Client: What surface does this nanobody cover?

Consultant: A patch of strands and helices on ribosomal silencing factor RsfS from Amylolactobacillus, where aromatic and leucine side chains lie beside acidic ones. All structures and binding effects here are computed, with no experimental test.

Client: The target sequence is: MNSKDLLKLIVGAVDEKHGEEIIVYDMRGISILSDYVVITNGNSNRQAHAITENVSEKLKEVNYYDFNIEGNKDSNWLLIDAKEVLVNVFTDEAREFYGLEKLWSDAKEIPVAELVD

The starting nanobody, numbered sequentially like the target, is: QVQLVESGGGLVQAGGSLRLSCAASGSTSGINAMGWYRQAPGKQREVVATSFRSRILGYADSVKGRFTISRDNDKNTVDLQMNNLKPEDTADYYCRAVQSISPDDFYDYWGQGTQVTVSS

Folding the sequences together gives this model.
């Protein structure tokens, strides 16, 4: 599975659980740490956890086990490290407070509509 | 409360290296994000590199390939190895930590800063 197919699977899983304000950065040629960065939020830590769990389940369904999750059901920021795709799932308030998007302000954004068809 | 203390700044010639260190002390449970920021004279403070728990999240474009952030969660330290330094890297460097114990609590801590001067 190439990194673009992995990205589509992940964004589909985020969208299925109603991840809000999904942003996808194309990091290829910019960073060696990942090919893509996904940022989204839920309206609560419960929804953020539900989004994260759905991503985990979709990855397992296609026999992709090479990922790690940082955070738990009480976290306001969950990280899914799927190597080539890095997924950040925040609560609304945490997304604004951490300001993580400033780190990737120079990256090209991929329209979500291209990923969820 | 959390206190952040930076060290390792100084004067260095272009092409040289420095290692900055930041140690967190006090009530450090729940520190999730730690990173390095810098502010050059007359400019806004900018992110240099940041981490979340055990994961390095990224670097500013201007420092990629030259700077390496590393984090030791047992010692509550975050270091910045700066190689191939350029005059434009001259700035005050600040350590930042964000602590969150519950979903609703956010505490933002900054060090006093350490000055890095890169001569041509």
């Amino acid at each position: 599975m190439n990194s673009k197919d992995l990205l589509k699977l992940i964004v589909g899983a985020v969208d299925e659980k109603h991840g809000e304000e999904i942003i996808v950065y194309d990091m290829r040629g910019i960073s060696i740490l990942s090919d893509y960065v996904v940022i989204t939020n839920g309206n609560s830590n419960r929804q953020a956890h539900a989004i994260t769990e759905n991503v985990s389940e979709k990855l397992k369904e296609v026999n992709y086990y090479d990922f790690n999750i940082e955070g738990n059901k009480d976290s306001n920021w969950l990280l899914i490290d799927a190597k080539e795709v890095l997924v950040n799932v925040f609560t609304d308030e945490a997304r604004e407070f951490y300001g993580l998007e400033k780190l990737w302000s120079d990256a090209k954004e991929i329209p979500v509509a291209e990923l969820v068809d | 409360q959390v206190q952040l203390v930076e060290s390792g700044g100084g004067l260095v010639q272009a092409g040289g290296s420095l290692r900055l260190s930041c140690a967190a002390s006090g009530s450090t449970s729940g520190i999730n994000a730690m990173g390095w920021y810098r502010q050059a004279p007359g400019k806004q403070r900018e992110v240099v590199a940041t981490s979340f728990r055990s994961r390095i999240l990224g670097y500013a474009d201007s420092v990629k390939g030259r700077f390496t952030i590393s984090r030791d969660n047992d010692k509550n330290t975050v270091d910045l190895q700066m190689n191939n330094l350029k005059p434009e890297d001259t700035a005050d460097y600040y350590c930042r930590a964000v602590q969150s114990i519950s979903p609703d609590d956010f505490y933002d801590y900054w060090g006093q800063g350490t000055q890095v001067t890169v001569s041509s």

What do the binder replacements R55F and V98I do?

Consultant: This mutant is predicted to bind far more weakly than the incumbent, the best design so far. In CDR2, Arg55 forms a salt bridge with target Asp81 and a hydrogen bond to the target's Leu33 backbone, and phenylalanine can supply neither. Val98 in CDR3 touches target Phe97 and Tyr98. With no reliable mutant pose, either replacement could be responsible.

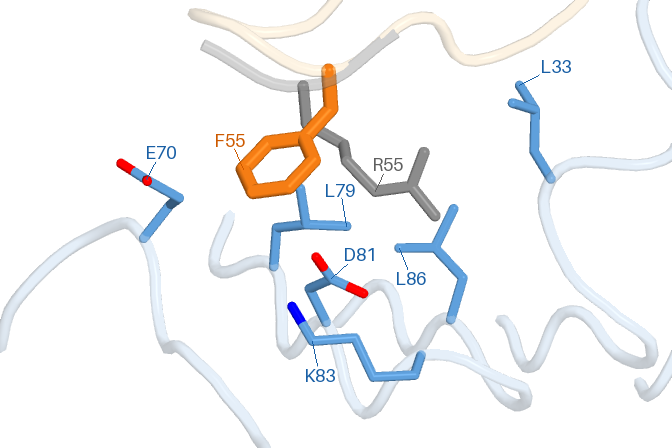
R55F near target Leu33 and Asp81, with the old side chain gray, the new one orange and target residues blue. The close-ups each come from a single predicted structure, whose polar contacts are dashed; the description keeps to bonds found in a majority of the models.

Client: What about D105S with F106I?

Consultant: The modelled interaction gets weaker. In CDR3, Asp105 only grazes the target, whereas Phe106 rests against target Asn76, Glu93, Ala94, Phe97 and Tyr98. Isoleucine, branched near the backbone, may fit poorly there, though its placement is uncertain.

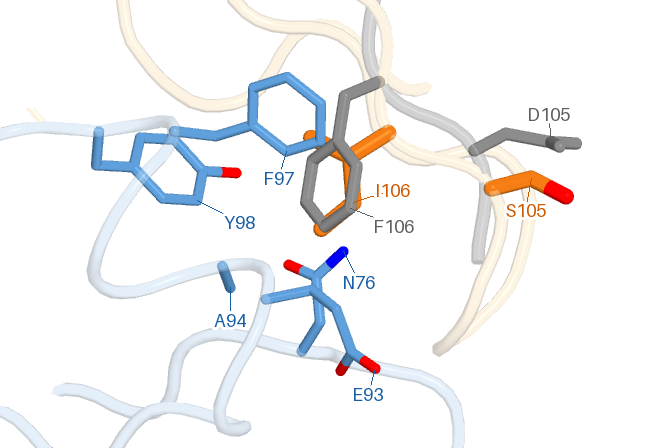
F106I and D105S near target Asn76, Glu93 and Phe97.

Client: And I56L with P103Y?

Consultant: Predicted binding is essentially unchanged, so the incumbent stays. Either side chain at binder position 56 just brushes target Leu33. Tyr103 keeps proline's contact with target Asn45 and trades a backbone hydrogen bond to target Asn76 for one to Asp74, plausibly an even exchange.

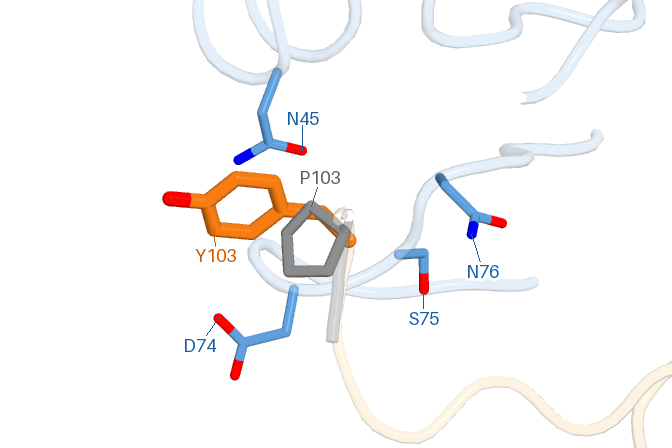
P103Y near target Asn45, Asp74 and Asn76.

Client: How do F52I and S54G fare?

Consultant: Much weaker binding is predicted, with no dependable pose. The CDR2 loop gives up a ring lying against target Glu70, Trp77 and Leu79, plus serine's hydrogen bond to Glu70. Both losses may matter.

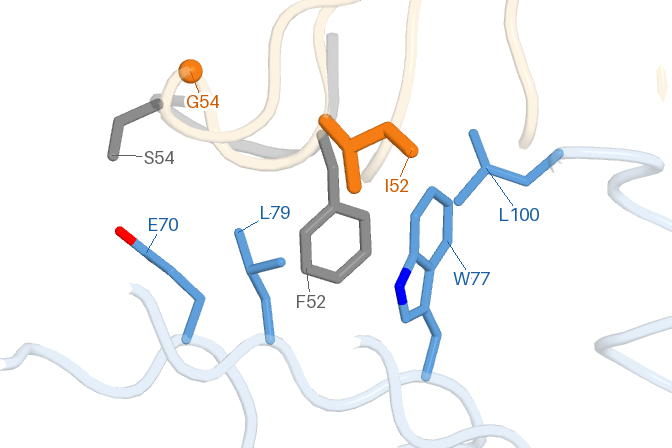
F52I and S54G laid onto the earlier pose, near target Glu70 and Trp77.

Client: What of F52E with P103S?

Consultant: The modelled interaction weakens greatly. Glutamate would put a negative charge beside target Glu70 and remove the ring from target Trp77, while losing proline may loosen CDR3 near target Asn45. No trustworthy pose confirms either inference.

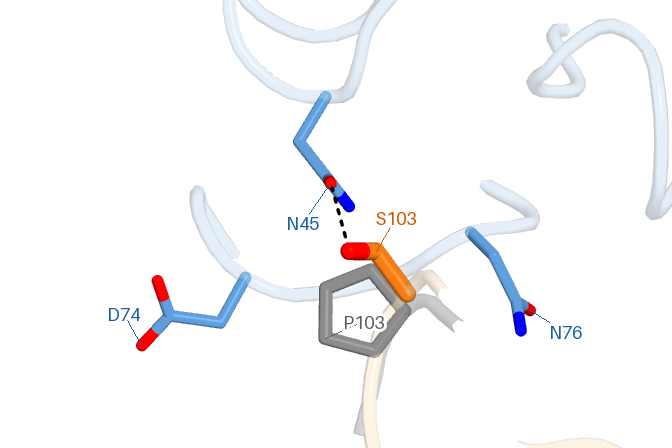
P103S near target Asn45, Asp74 and Asn76.

Client: And D104E with F106P?

Consultant: This mutant is expected to bind far more weakly, and its pose is unresolved. Binder Asp104 hardly reaches target Glu93, so suspicion falls on proline, which constrains the backbone and lacks phenylalanine's reach toward target Phe97 and Tyr98.

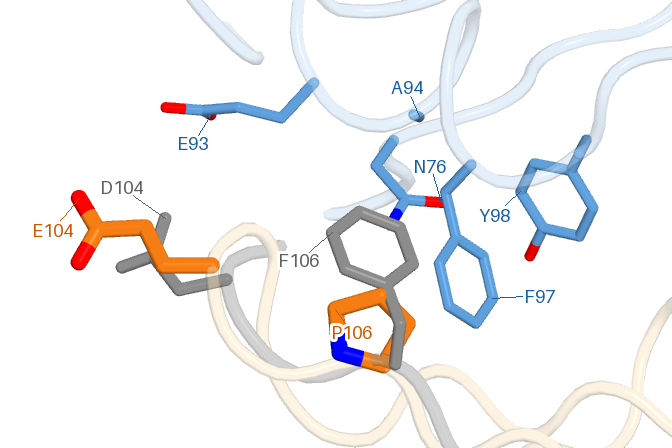
F106P and D104E near target Glu93, Phe97 and Tyr98.

Client: What happens with T50V and S100K?

Consultant: Predicted binding falls sharply. Binder Thr50 touches target Leu103, and binder Ser100 hydrogen-bonds to target Asn76. A long, charged lysine may not fit where serine does, but the mutant cannot be placed reliably.

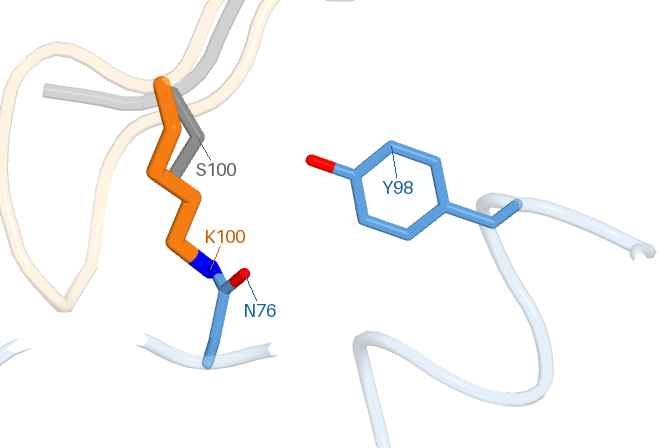
S100K laid onto the earlier pose, near target Asn76 and Tyr98.

Client: And R96I with F106K?

Consultant: The modelled interaction gets far weaker, leaving the pose in doubt. Binder Arg96 only skims target Phe97 and Tyr98. Lysine would replace Phe106's contact with those rings by a charge, which is probably costly to bury.

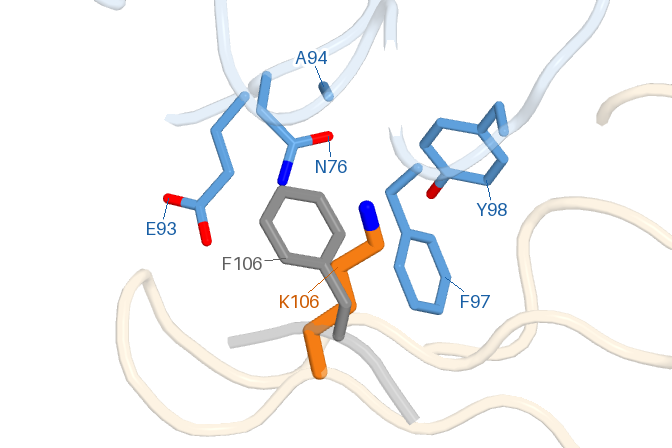
F106K laid onto the earlier pose, near target Phe97 and Tyr98.

Client: What about L57F with F106L?

Consultant: This mutant is predicted to bind more tightly and becomes the incumbent. Leu106 keeps phenylalanine's partners except target Asn76. Position 57 loses steady contact with target Trp77, Leu79 and Leu100, while Asn32 in CDR1 now meets target Trp77 and hydrogen-bonds to Tyr98. The gain may reflect that resettling, and neither replacement can take sole credit.

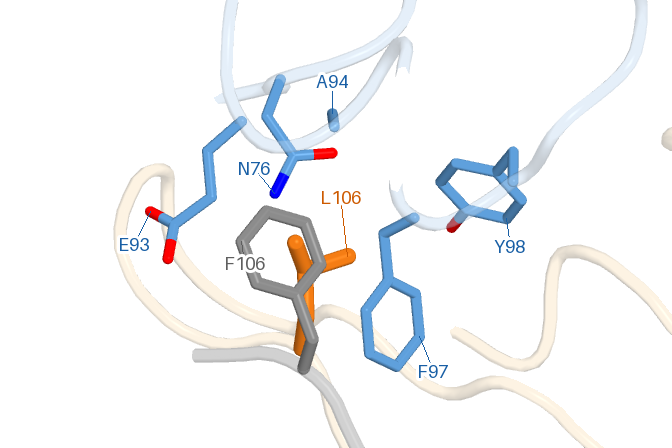
F106L near target Glu93, Ala94, Phe97 and Tyr98.

Client: How do N32Y and S100T fare?

Consultant: Predicted binding holds about level in a different pose, and neither is kept. Tyr32 retains target Trp77 and Tyr98, now bonding to the latter's backbone, and adds target Leu100. Binder position 100 switches its hydrogen bond from target Asn76 to the Phe97 backbone, apparently for no net gain.

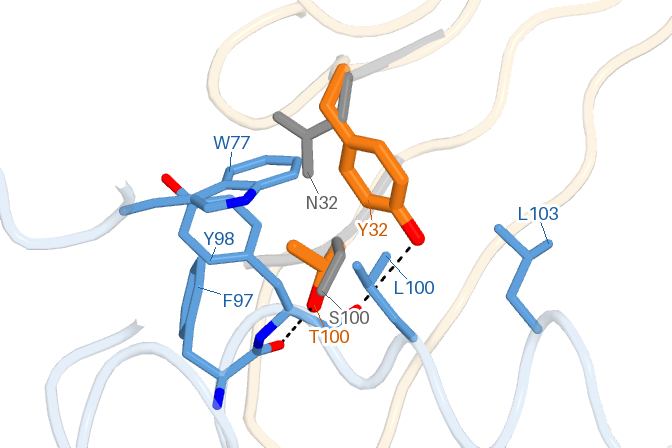
N32Y and S100T near target Trp77, Phe97 and Tyr98, with the old binder laid onto the new pose.

Client: And R53S with G58R?

Consultant: A large drop in binding is predicted, without a credible pose. Binder Arg53 lies along target Glu70, Trp77 and Leu79 and bonds to the Trp77 backbone, a span serine probably cannot cover. Arg58 would also bring bulk and charge toward target Leu103.

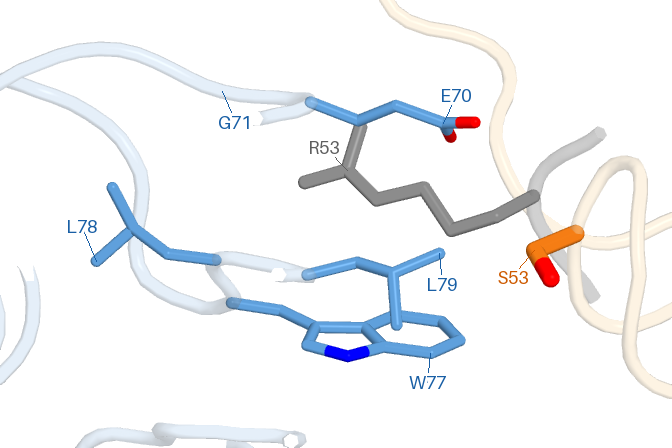
R53S near target Glu70, Trp77 and Leu79.

Client: What of G58V with V98M?

Consultant: The modelled interaction gets far stronger, and both replacements carry forward. Val58 sits against target Leu103, which glycine scarcely reaches. Met98 meets the same target rings as valine, Phe97 and Tyr98, perhaps fitting them more flexibly. Better nonpolar contact seems to outweigh binder Pro103's lost bond to target Asn76 and binder Asp104's approach to the like-charged target Glu93. Binder Ser100 also gains a hydrogen bond to target Tyr98.

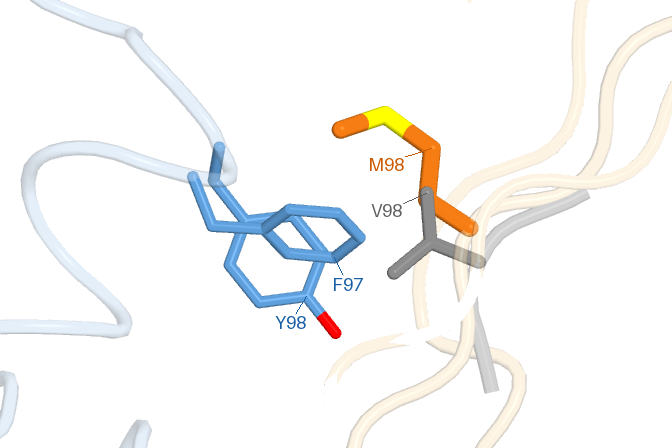
V98M near target Phe97 and Tyr98.

Client: And S100A with L106F?

Consultant: Binding is predicted to weaken. Alanine cannot make serine's hydrogen bonds to target Asn76 and Tyr98. Phe106 adds contact with target Asn76 and Ala94, which apparently does not compensate.

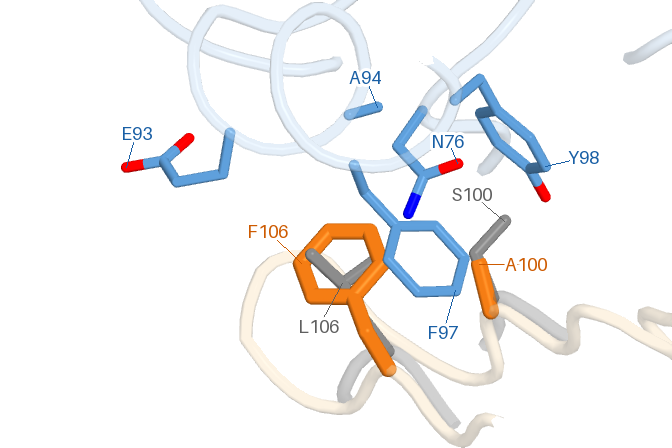
L106F and S100A near target Asn76, Ala94 and Tyr98.

Client: What if L106F comes with R53G?

Consultant: That mutant is also predicted to bind more weakly. Phe106 adds the same contacts, but glycine gives up arginine's bond to the target's Trp77 backbone and most of its contact with those strands. Since L106F is again paired, its own effect stays unclear.

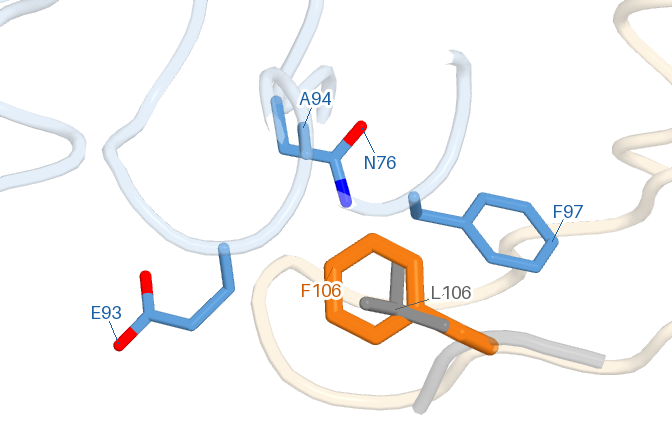
L106F near target Asn76, Glu93, Ala94 and Phe97.

Client: How about F52A with M98V?

Consultant: The modelled interaction gets weaker. In this incumbent, Phe52 nestles among target Trp77, Tyr98, Leu100 and Leu103. Alanine reaches only Trp77, probably leaving a gap. Val98 keeps methionine's partners, so the contacts say little about its share.

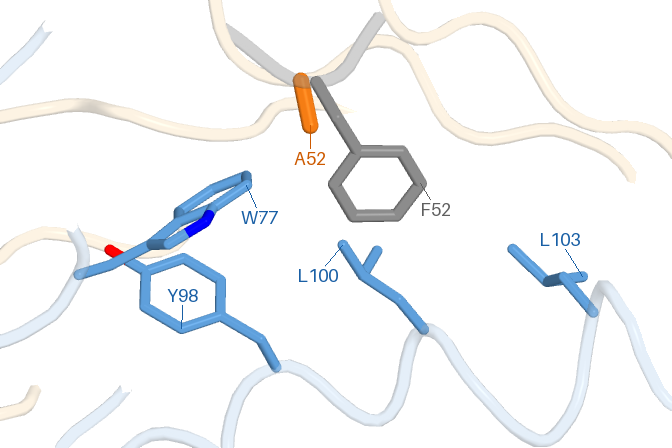
F52A near target Trp77, Tyr98, Leu100 and Leu103.

Client: And N32W with S54N?

Consultant: Far weaker binding is expected, and no pose is convincing. Binder Asn32 hydrogen-bonds to target Tyr98, while Ser54 holds target Glu70 through both backbone and side chain. Larger residues may disrupt that geometry, although the earlier Tyr32 mutant suggests position 32 tolerates some bulk.

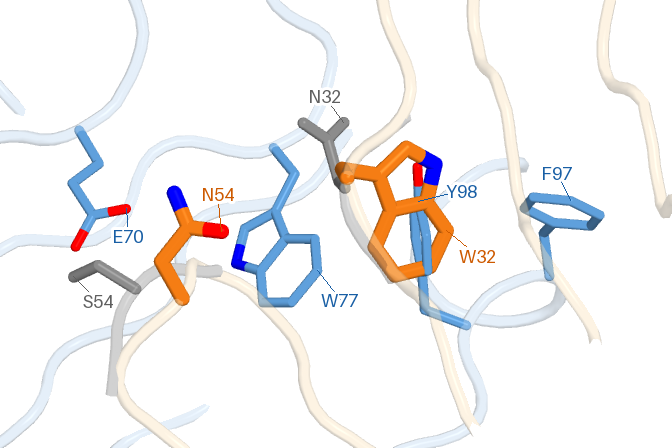
N32W and S54N laid onto the earlier pose, near target Glu70, Trp77 and Tyr98.

Client: What do G30Q and R55L do?

Consultant: They weaken the modelled interaction. Binder position 30 stays at the fringe of target Tyr98. Leu55 touches target Leu79 and Asp81 but forfeits the salt bridge and the bonds to the target's Leu33 and Lys83 backbones, which is the likelier cause.

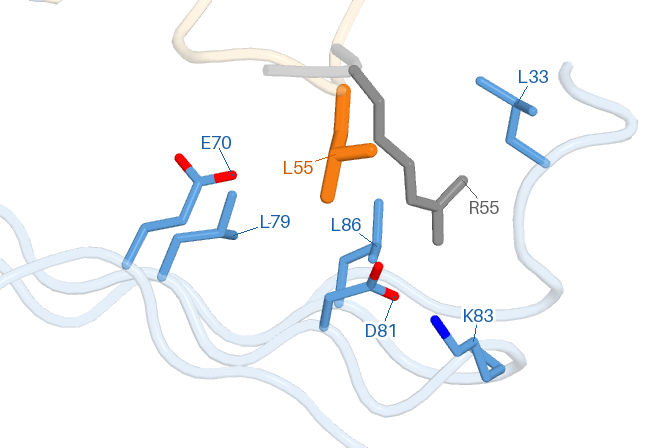
R55L near target Leu33, Leu79, Asp81 and Lys83.

Client: And N32R with F52Y?

Consultant: This mutant is predicted to bind much more weakly. Arg32 loses asparagine's hydrogen bond to target Tyr98, while Tyr52 keeps phenylalanine's contacts and gains a bond to that residue's backbone. Binder Ser54 loses its backbone bond to target Glu70, and binder Asp61 nears the like-charged target Asp106. These shifts only partly explain so large a drop.

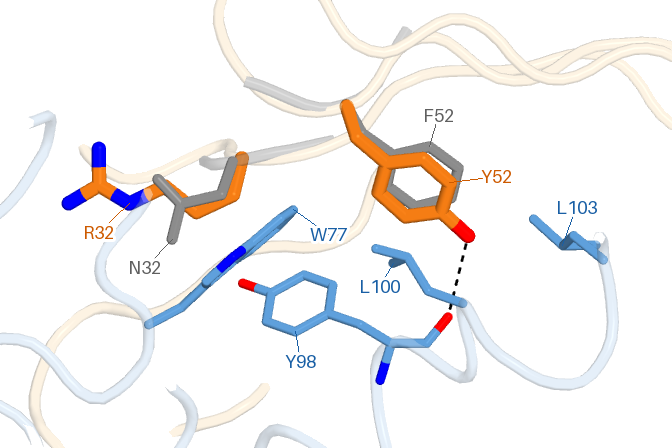
F52Y and N32R near target Trp77, Tyr98, Leu100 and Leu103.

Client: What about S54V with I56G?

Consultant: Computed binding gets far weaker, with no secure pose. Valine lacks the hydroxyl that bonds to target Glu70, and glycine removes a side chain now lodged against target Leu33, Leu79, Leu86 and Trp104. Either loss could be costly.

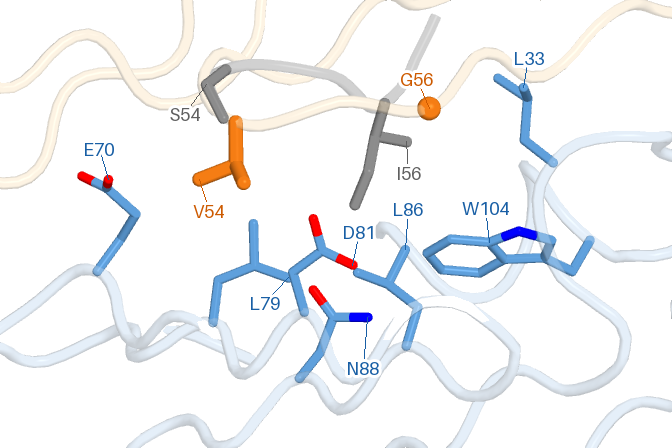
I56G and S54V near target Glu70, Leu79, Leu86 and Trp104.

Client: Which design comes out best overall?

Consultant: The one carrying L57F, G58V, V98M and F106L, predicted to bind far more tightly than the start, in a confidently modelled pose: QVQLVESGGGLVQAGGSLRLSCAASGSTSGINAMGWYRQAPGKQREVVATSFRSRIFVYADSVKGRFTISRDNDKNTVDLQMNNLKPEDTADYYCRAMQSISPDDLYDYWGQGTQVTVSS

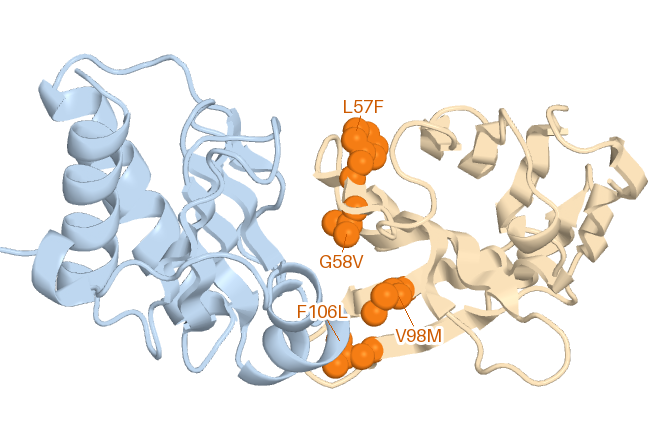
The final complex, target pale blue and binder pale orange, with side chains that differ from the start as orange spheres.

Client: So what does this target want from a binder?

Consultant: The predictions favor nonpolar side chains over its aromatic and leucine surface. Binder Phe52 sits by target Trp77, Ile56 by target Leu79 and Val58 on target Leu103, while binder Met98 and Leu106 meet target Phe97.

Around these, they favor specific polar partners: Arg55 for target Asp81, Arg53 for the target's Trp77 backbone, small hydroxyls at binder positions 54 and 100 for target Glu70 and Asn76, and a neutral hydrogen-bonding residue at 32 for target Tyr98.

They disfavor mutants that strip those arginines, replace Phe52, or put charge at binder positions 32, 58, 100 or 106. Because every replacement comes paired, each single-position preference remains an inference.